Interviewer: How does the starting design, a 93-residue minibinder, sit on its target, the F420H(2):quinone oxidoreductase of Stenotrophomonas?

Target: MLRAVAYRSVAVPGIDAPRLERIVHGAQRFNRMAGVTGAMLFDGARFLQYIEGPEDGIEGAIGRIRSSSDHERLHMLGDSVIETRRFPSWDMSCLMQPNTVLDRLFVAPWGSMDRSLDPAGNPVGGLLLLRRLID

Starting design: SRRREEAERFRARIEERFSKLLKRKNLDAIRDFLEEIRRDFAEKIRESPEARKQFLFILLFIWQRVKHKLGGRDPEGLARLREFIDSLKKEAQ

In silico complex, binder last:
Amino acid sequence: MLRAVAYRSVAVPGIDAPRLERIVHGAQRFNRMAGVTGAMLFDGARFLQYIEGPEDGIEGAIGRIRSSSDHERLHMLGDSVIETRRFPSWDMSCLMQPNTVLDRLFVAPWGSMDRSLDPAGNPVGGLLLLRRLID
Amino acid sequence: SRRREEAERFRARIEERFSKLLKRKNLDAIRDFLEEIRRDFAEKIRESPEARKQFLFILLFIWQRVKHKLGGRDPEGLARLREFIDSLKKEAQ
Repeated sequence: MLRAVAYRSVAVPGIDAPRLERIVHGAQRFNRMAGVTGAMLFDGARFLQYIEGPEDGIEGAIGRIRSSSDHERLHMLGDSVIETRRFPSWDMSCLMQPNTVLDRLFVAPWGSMDRSLDPAGNPVGGLLLLRRLID
Repeated sequence: SRRREEAERFRARIEERFSKLLKRKNLDAIRDFLEEIRRDFAEKIRESPEARKQFLFILLFIWQRVKHKLGGRDPEGLARLREFIDSLKKEAQ
């Protein structure tokens, strides 16, 4: 049984590239061991992370994320059971995005497992928006 | 505010050029682009901690994109590019 989680947080003040690189590298190491795939977005101040994997791997990743001193104000955007991975080859790469992109992702729905993706012009789920950015 | 707008436009131009280079999948071209960015930042780094911070973020995000897009294609070439990026980071610090 696979689980997917999306969340947002605020990076600690003064975060720099060496610290961000350590955050990303640590996440990549843990997630590889735990069978977790996903992506991280950063706008200079805020994070959005999407992770997917086996239940025990996701629980471990969440525990690590909640205990991290690298960010604050952790908010869950979505948490659901999934049948198949959406990003099986993603190793938690971190992508810089404009703050307006994260704003849109923060208010998008993340709980839908609807296989019929919305055609252009209508509100779309967070997973579809994320896929468009990554692909 | 003017500095912020200029920095954002600069990053946008870098992103546009880099995206085109990444589609070509040519690590030598990416290395040449990084050297151009280094030259553009050389004087600014001496004058400003903010410019140094910006340069280091650019290096990190270019590496993340290259690793993501080209990670399985040329391990030796990626290792050489990583070493080059590390040398640029050391010079900036």

Designer: All structures and outcomes here are computed, not measured. The binder leans mainly on helix 3, where Phe57, Leu60 and Phe61 cover a hydrophobic patch around the target's Leu20 and Phe42. Further along, Gln64, Arg65 and His68 meet target Cys94, Leu95 and Trp90, respectively. From helix 4, Arg82 and Lys89 form salt bridges with target Glu21.

Interviewer: What happens with F61L, in helix 3?

Designer: Predicted affinity decreases sharply. Phe61 rests against target Leu20, Phe42, Cys94, Leu95 and Met96, and with leucine the binder has no reliable placement. A broad aromatic ring probably spans that surface in a way leucine cannot.

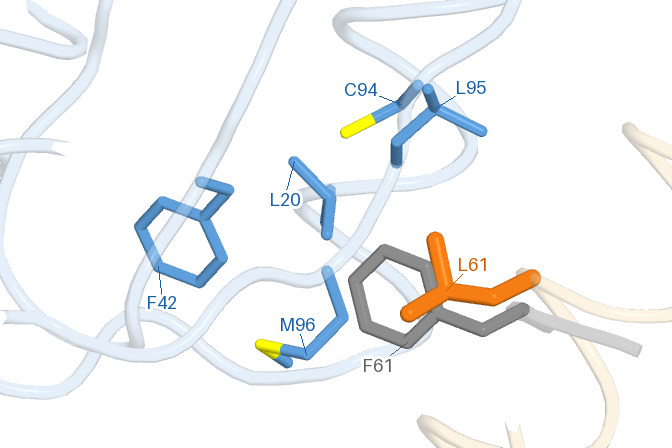
F61L beside target Leu20, Phe42 and Met96, with the old side chain gray, the new one orange and target residues blue. Here and below, any dashes link polar atoms that lie close in one sampled model; the text goes by what most predictions agree on, which may be fewer bonds.

Interviewer: And F57I, one turn earlier?

Designer: It underperforms the starting design in silico. Isoleucine keeps target Ala17 and Leu20 but misses Asp16 and Phe42, and binder Phe61 loses target Leu20. In this setting, the smaller side chain seems to cover too little of the patch.

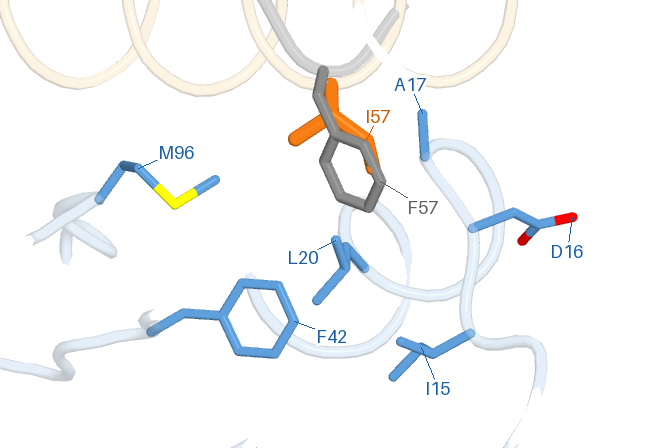
F57I with target Asp16, Ala17, Leu20 and Phe42.

Interviewer: What does F61V do?

Designer: It brings a large predicted loss. No convincing complex forms, plausibly because valine is too short to replace the ring between target Phe42 and Leu95.

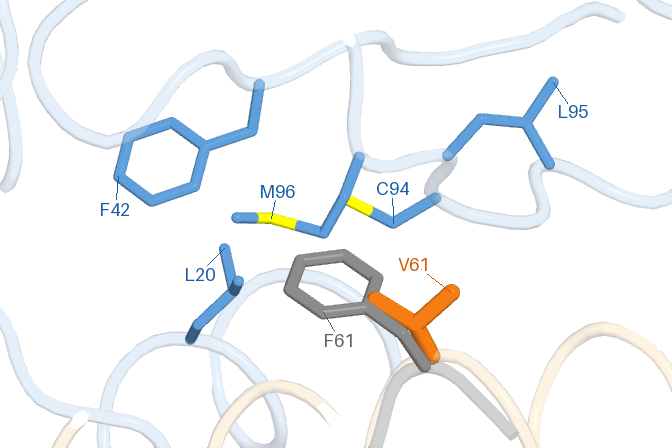
F61V among target Leu20, Phe42 and Leu95.

Interviewer: How about K53R, earlier in helix 3?

Designer: Predicted affinity is essentially unchanged, so lysine stays. Arginine keeps the positive charge and trades packing against target Asp16 for a hydrogen bond to the backbone of target Ile15, apparently an even exchange.

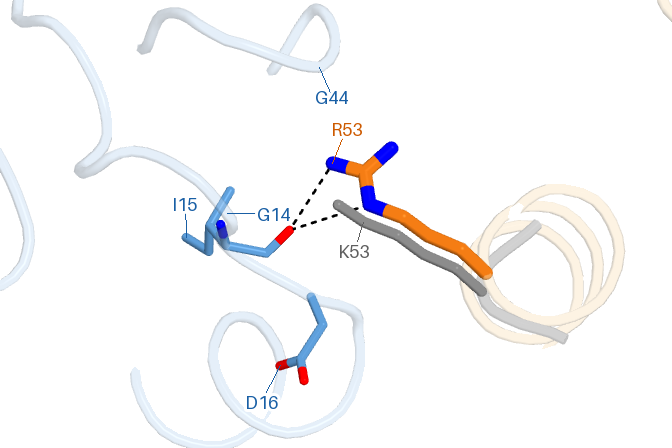
K53R near target Ile15 and Asp16.

Interviewer: And L56A, on the same helix?

Designer: It ties with the starting design in silico and is not kept. Both side chains only graze target Ala17, so leucine's extra bulk seems to add little.

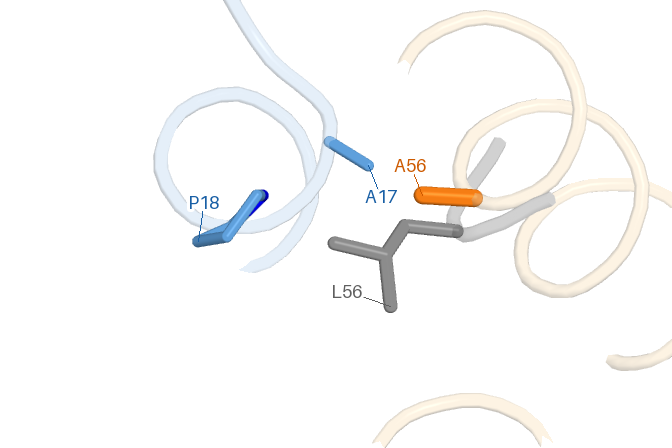
L56A beside target Ala17 and Pro18.

Interviewer: What comes of F61P?

Designer: Predicted affinity decreases. Proline retains only target Leu95 from the ring's contacts, and the binder shifts. Its Leu56, Phe57 and Gln64 pick up target Ala17, Met96 and Trp90, respectively, but Phe57 leaves target Phe42 and Arg82 loses its salt bridge. The missing ring probably matters, and proline can also distort a helix.

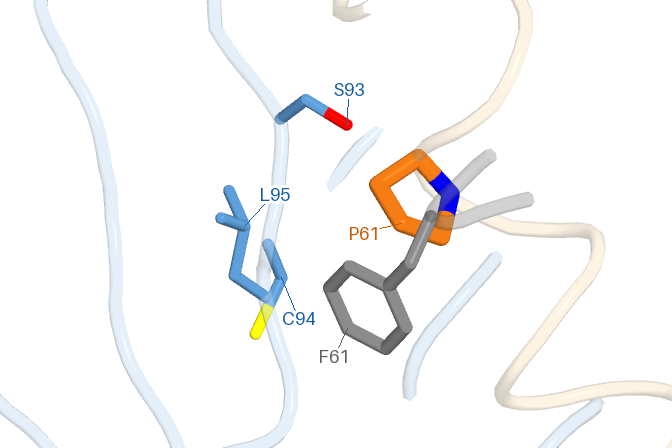
F61P near target Ser93, Cys94 and Leu95, with the old binder laid onto the new pose.

Interviewer: What about E15I, in helix 1?

Designer: That gives a predicted gain and becomes the running best. The glutamate has no lasting target contact, whereas isoleucine brushes target Met96, which binder Phe57 now reaches too. A nonpolar side chain likely makes a better neighbour for methionine than a charged one.

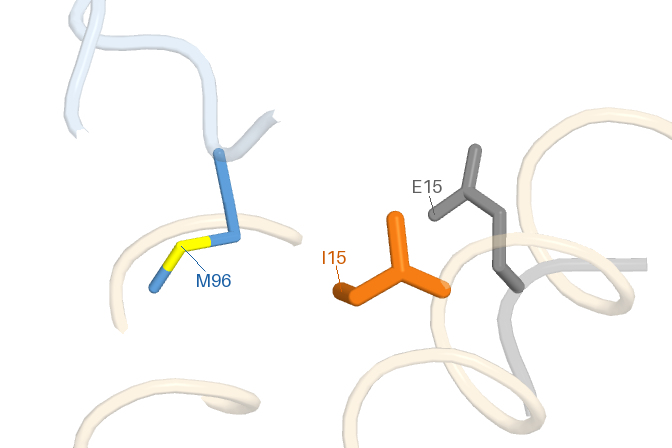
E15I beside target Met96.

Interviewer: With that in place, what does F57Y do?

Designer: It underperforms the running best in silico. Tyrosine touches the same target residues as phenylalanine: Asp16, Ala17, Leu20, Phe42 and Met96. The contacts don't explain the loss, though burying a hydroxyl there could be costly.

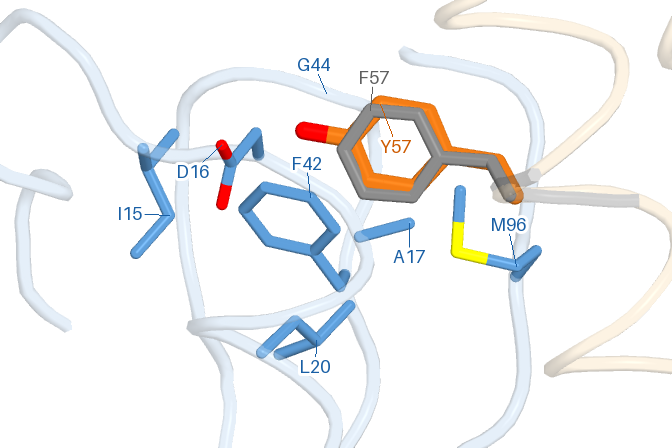
F57Y among target Asp16, Leu20, Phe42 and Met96.

Interviewer: And F57I, now alongside E15I?

Designer: Predicted affinity increases, making E15I/F57I the running best. This time isoleucine keeps all the ring's partners, including target Asp16 and Phe42. On helix 1, binder Ala12 gains target Pro98, and binder Ile15 gains target Gln97 and Pro98, although binder Lys53 loses a hydrogen bond to the backbone of target Ile15. Perhaps the smaller side chain lets helix 1 settle closer once binder position 15 is nonpolar. The same edit can have opposite effects in different surroundings.

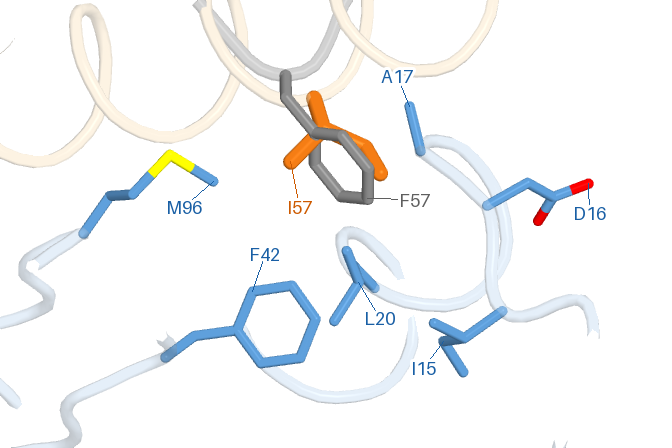
F57I with target Ala17, Leu20, Phe42 and Met96.

Interviewer: How does H68Q fare, further along helix 3?

Designer: It outperforms the running best in silico and is carried forward. Like histidine, glutamine lies against target Trp90 and Ser93 and hydrogen-bonds to Ser93. The contacts leave the gain unexplained, but a flexible amide may make that bond more comfortably.

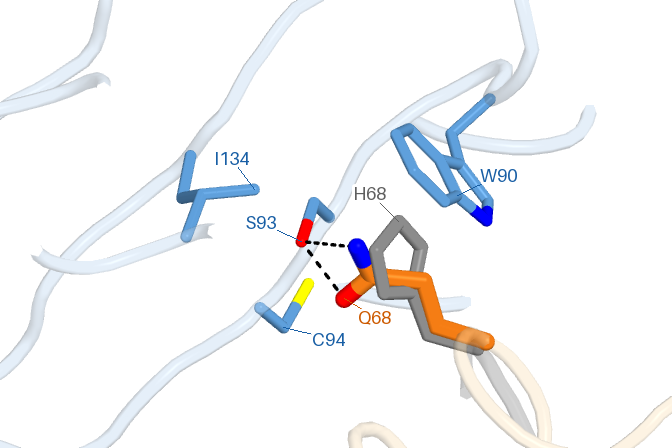
H68Q beside target Trp90 and Ser93.

Interviewer: What about K44L, in helix 2?

Designer: There is no appreciable predicted change, and lysine stays. Neither residue holds a target contact. Binder Ile15 loses target Pro98 and binder Lys89 loses its salt bridge, without evident cost.

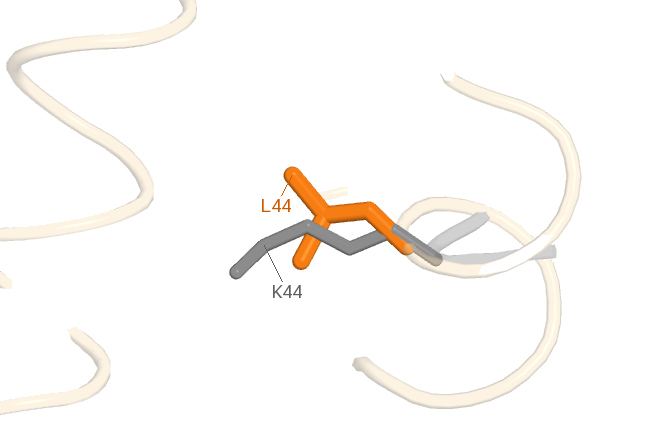
K44L, with no target residue close enough to draw.

Interviewer: And F18Y, in helix 1?

Designer: The trial shows a predicted loss. Neither ring steadily touches the target, but binder Lys89 loses its bridge to target Glu21. That also happens with K44L, so it is a doubtful explanation. The added hydroxyl might instead disturb the binder's own packing.

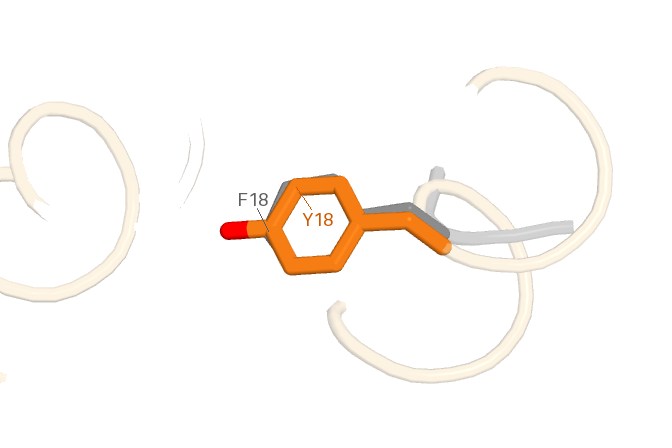
F18Y, with no target residue within drawing range.

Interviewer: Back in helix 3, what does F61I do?

Designer: Predicted affinity decreases steeply. In the running best, Phe61 touches target Met40, Phe42, Cys94, Leu95 and Met96, while the isoleucine variant has no dependable binding mode. Hydrophobicity without the ring's size and shape appears insufficient.

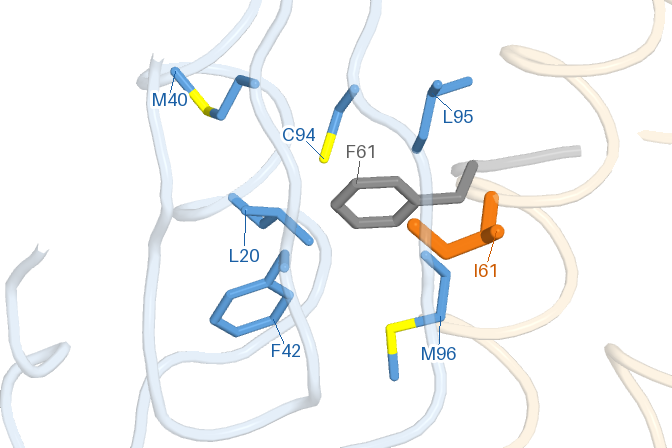
F61I among target Met40, Phe42, Cys94 and Met96.

Interviewer: And next door, L60K?

Designer: It badly underperforms in silico. Leu60 sits against target Leu20 and Glu21, and with lysine the binder's position becomes uncertain. Although lysine could in principle pair with the glutamate, putting a charge against Leu20 probably costs more than it returns.

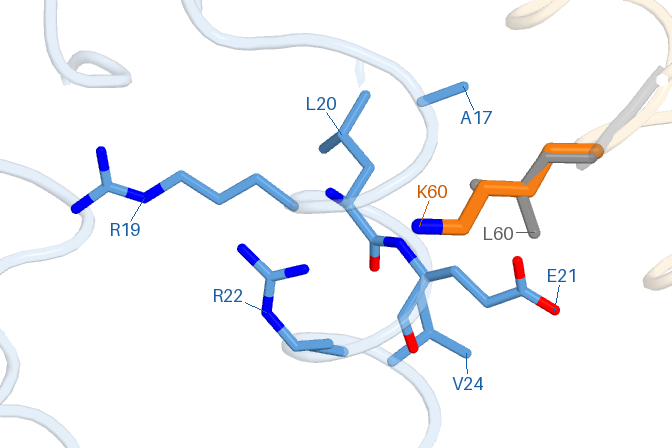
L60K near target Leu20 and Glu21, with the variant laid onto the earlier design's pose.

Interviewer: What happens with L34I, in helix 2?

Designer: Predicted affinity holds level, and leucine stays. These similar hydrophobic side chains both lack any persistent contact with the target.

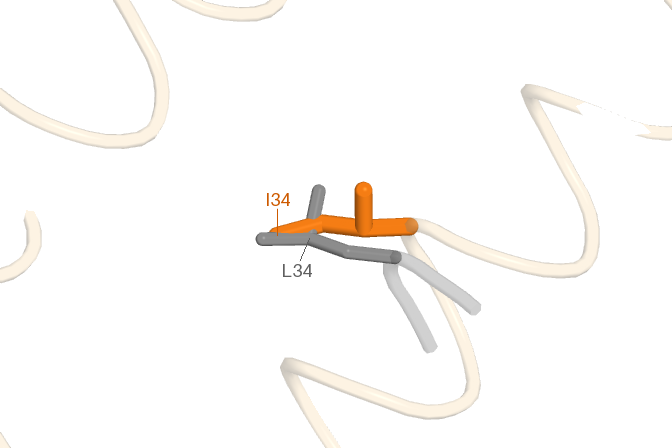
L34I, with no target residue near enough to show.

Interviewer: How about K89M, in helix 4?

Designer: The predicted loss is large. Uncharged methionine gives up the salt bridge to target Glu21 and finds no other partner. Binder Ile57, Phe61 and Gln64 also lose packing against target Phe42, Met40 and Cys94, respectively, though binder Lys53 regains its bond to the target backbone. Since K44L drops the bridge harmlessly, this wider loosening may be important.

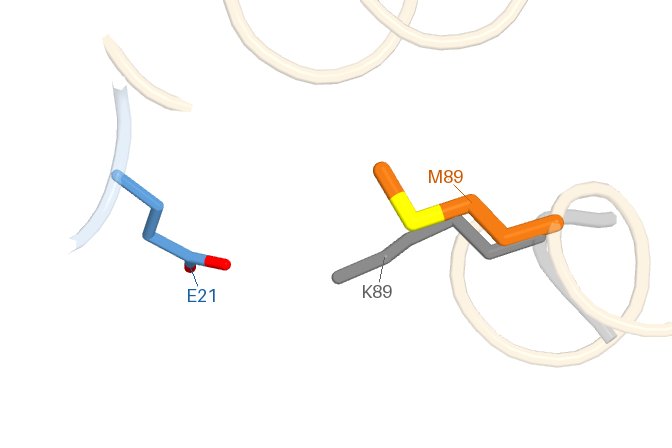
K89M beside target Glu21.

Interviewer: And R82K, on that same helix?

Designer: It matches the running best in silico and is not adopted. Lysine keeps the charge but loses the bridge to target Glu21, suggesting that this particular pairing is dispensable.

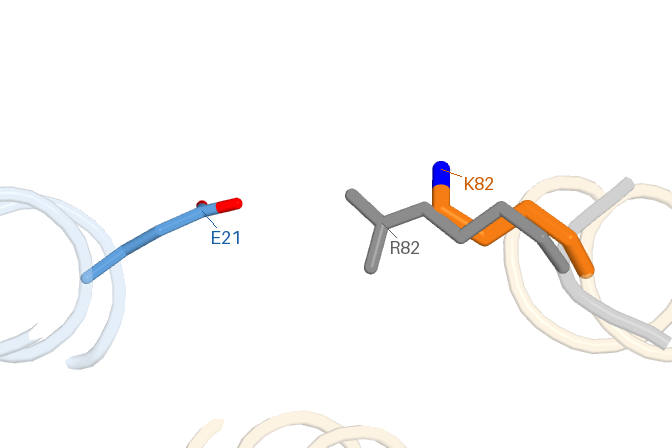
R82K near target Glu21.

Interviewer: What does I57L do, in helix 3?

Designer: Predicted affinity decreases greatly. Of isoleucine's target partners, leucine keeps only Ala17. Binder Ile15 loses target Met96 and Gln97, and binder Arg11 loses a hydrogen bond to the backbone of target Asp43, while binder Gln64 gains one to that of target Cys94. The two side chains are the same size, so where they branch probably decides the fit.

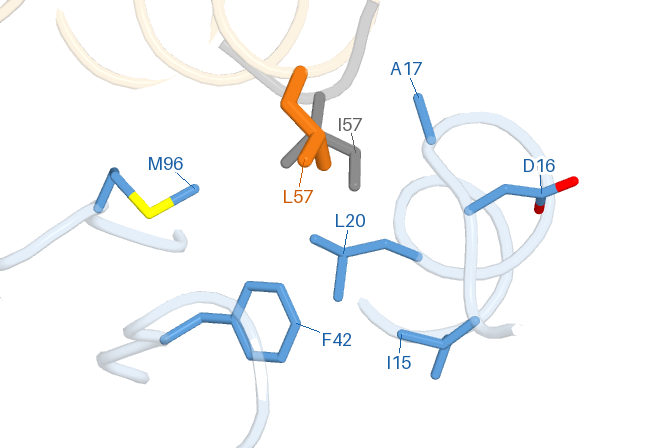
I57L among target Ala17, Leu20, Phe42 and Met96.

Interviewer: And Q68Y?

Designer: It underperforms in silico by a wide margin. Tyrosine meets target Ile134 in place of Trp90 and Ser93, forfeiting the hydrogen bond. Binder Ile15, Ile57 and Phe61 lose target Pro98, Phe42 and Met40, respectively, although Lys53 recovers its backbone bond. The bulky ring seems unable to sit where glutamine or histidine does.

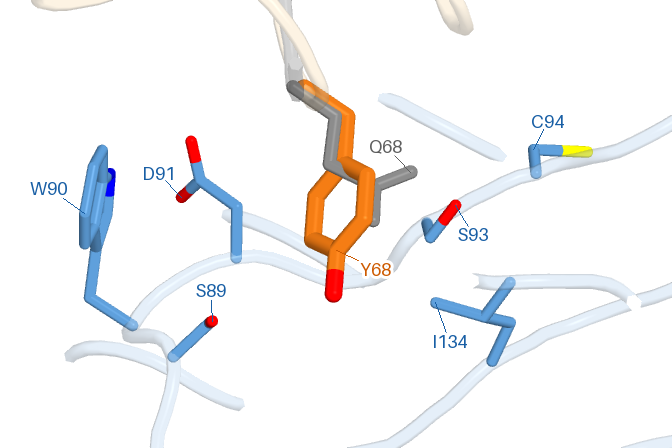
Q68Y with target Trp90, Ser93 and Ile134.

Interviewer: Which design is best overall?

Designer: E15I/F57I/H68Q, which shows a large predicted gain over the start.

Its sequence is: SRRREEAERFRARIIERFSKLLKRKNLDAIRDFLEEIRRDFAEKIRESPEARKQFLIILLFIWQRVKQKLGGRDPEGLARLREFIDSLKKEAQ

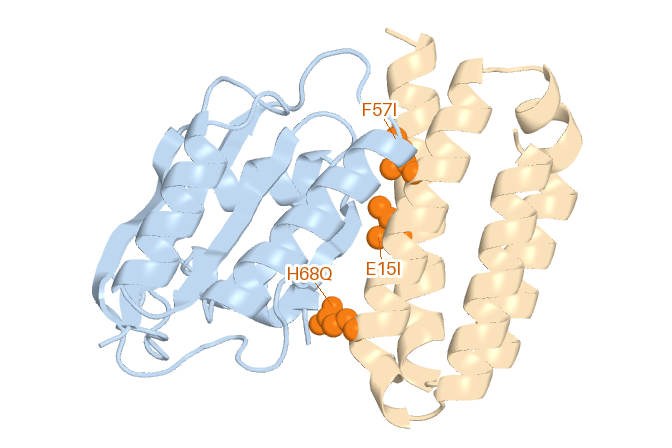
The whole final complex, with the target pale blue, the binder pale orange and side chains that differ from the start as orange spheres.

Interviewer: So what does this target want from a binder?

Designer: The predictions favor a closely fitted hydrophobic face on helix 3: Phe61 against target Met40, Phe42 and Cys94 through Met96, and Leu60 against target Leu20. Isoleucine is preferred at binder position 57, but only alongside binder Ile15, a pairing that brings helix 1 against target Met96 through Pro98. Around that core, they favor glutamine at binder position 68, bonded to target Ser93, and lysine at 89, facing target Glu21. Binder positions 34, 44, 53, 56 and 82 tolerate the edits tried without benefiting.

On the binder, the predictions argue against replacing the ring at 61, adding charge at 60 or removing it at 89, and against leucine at 57 or tyrosine at 18, 57 or 68.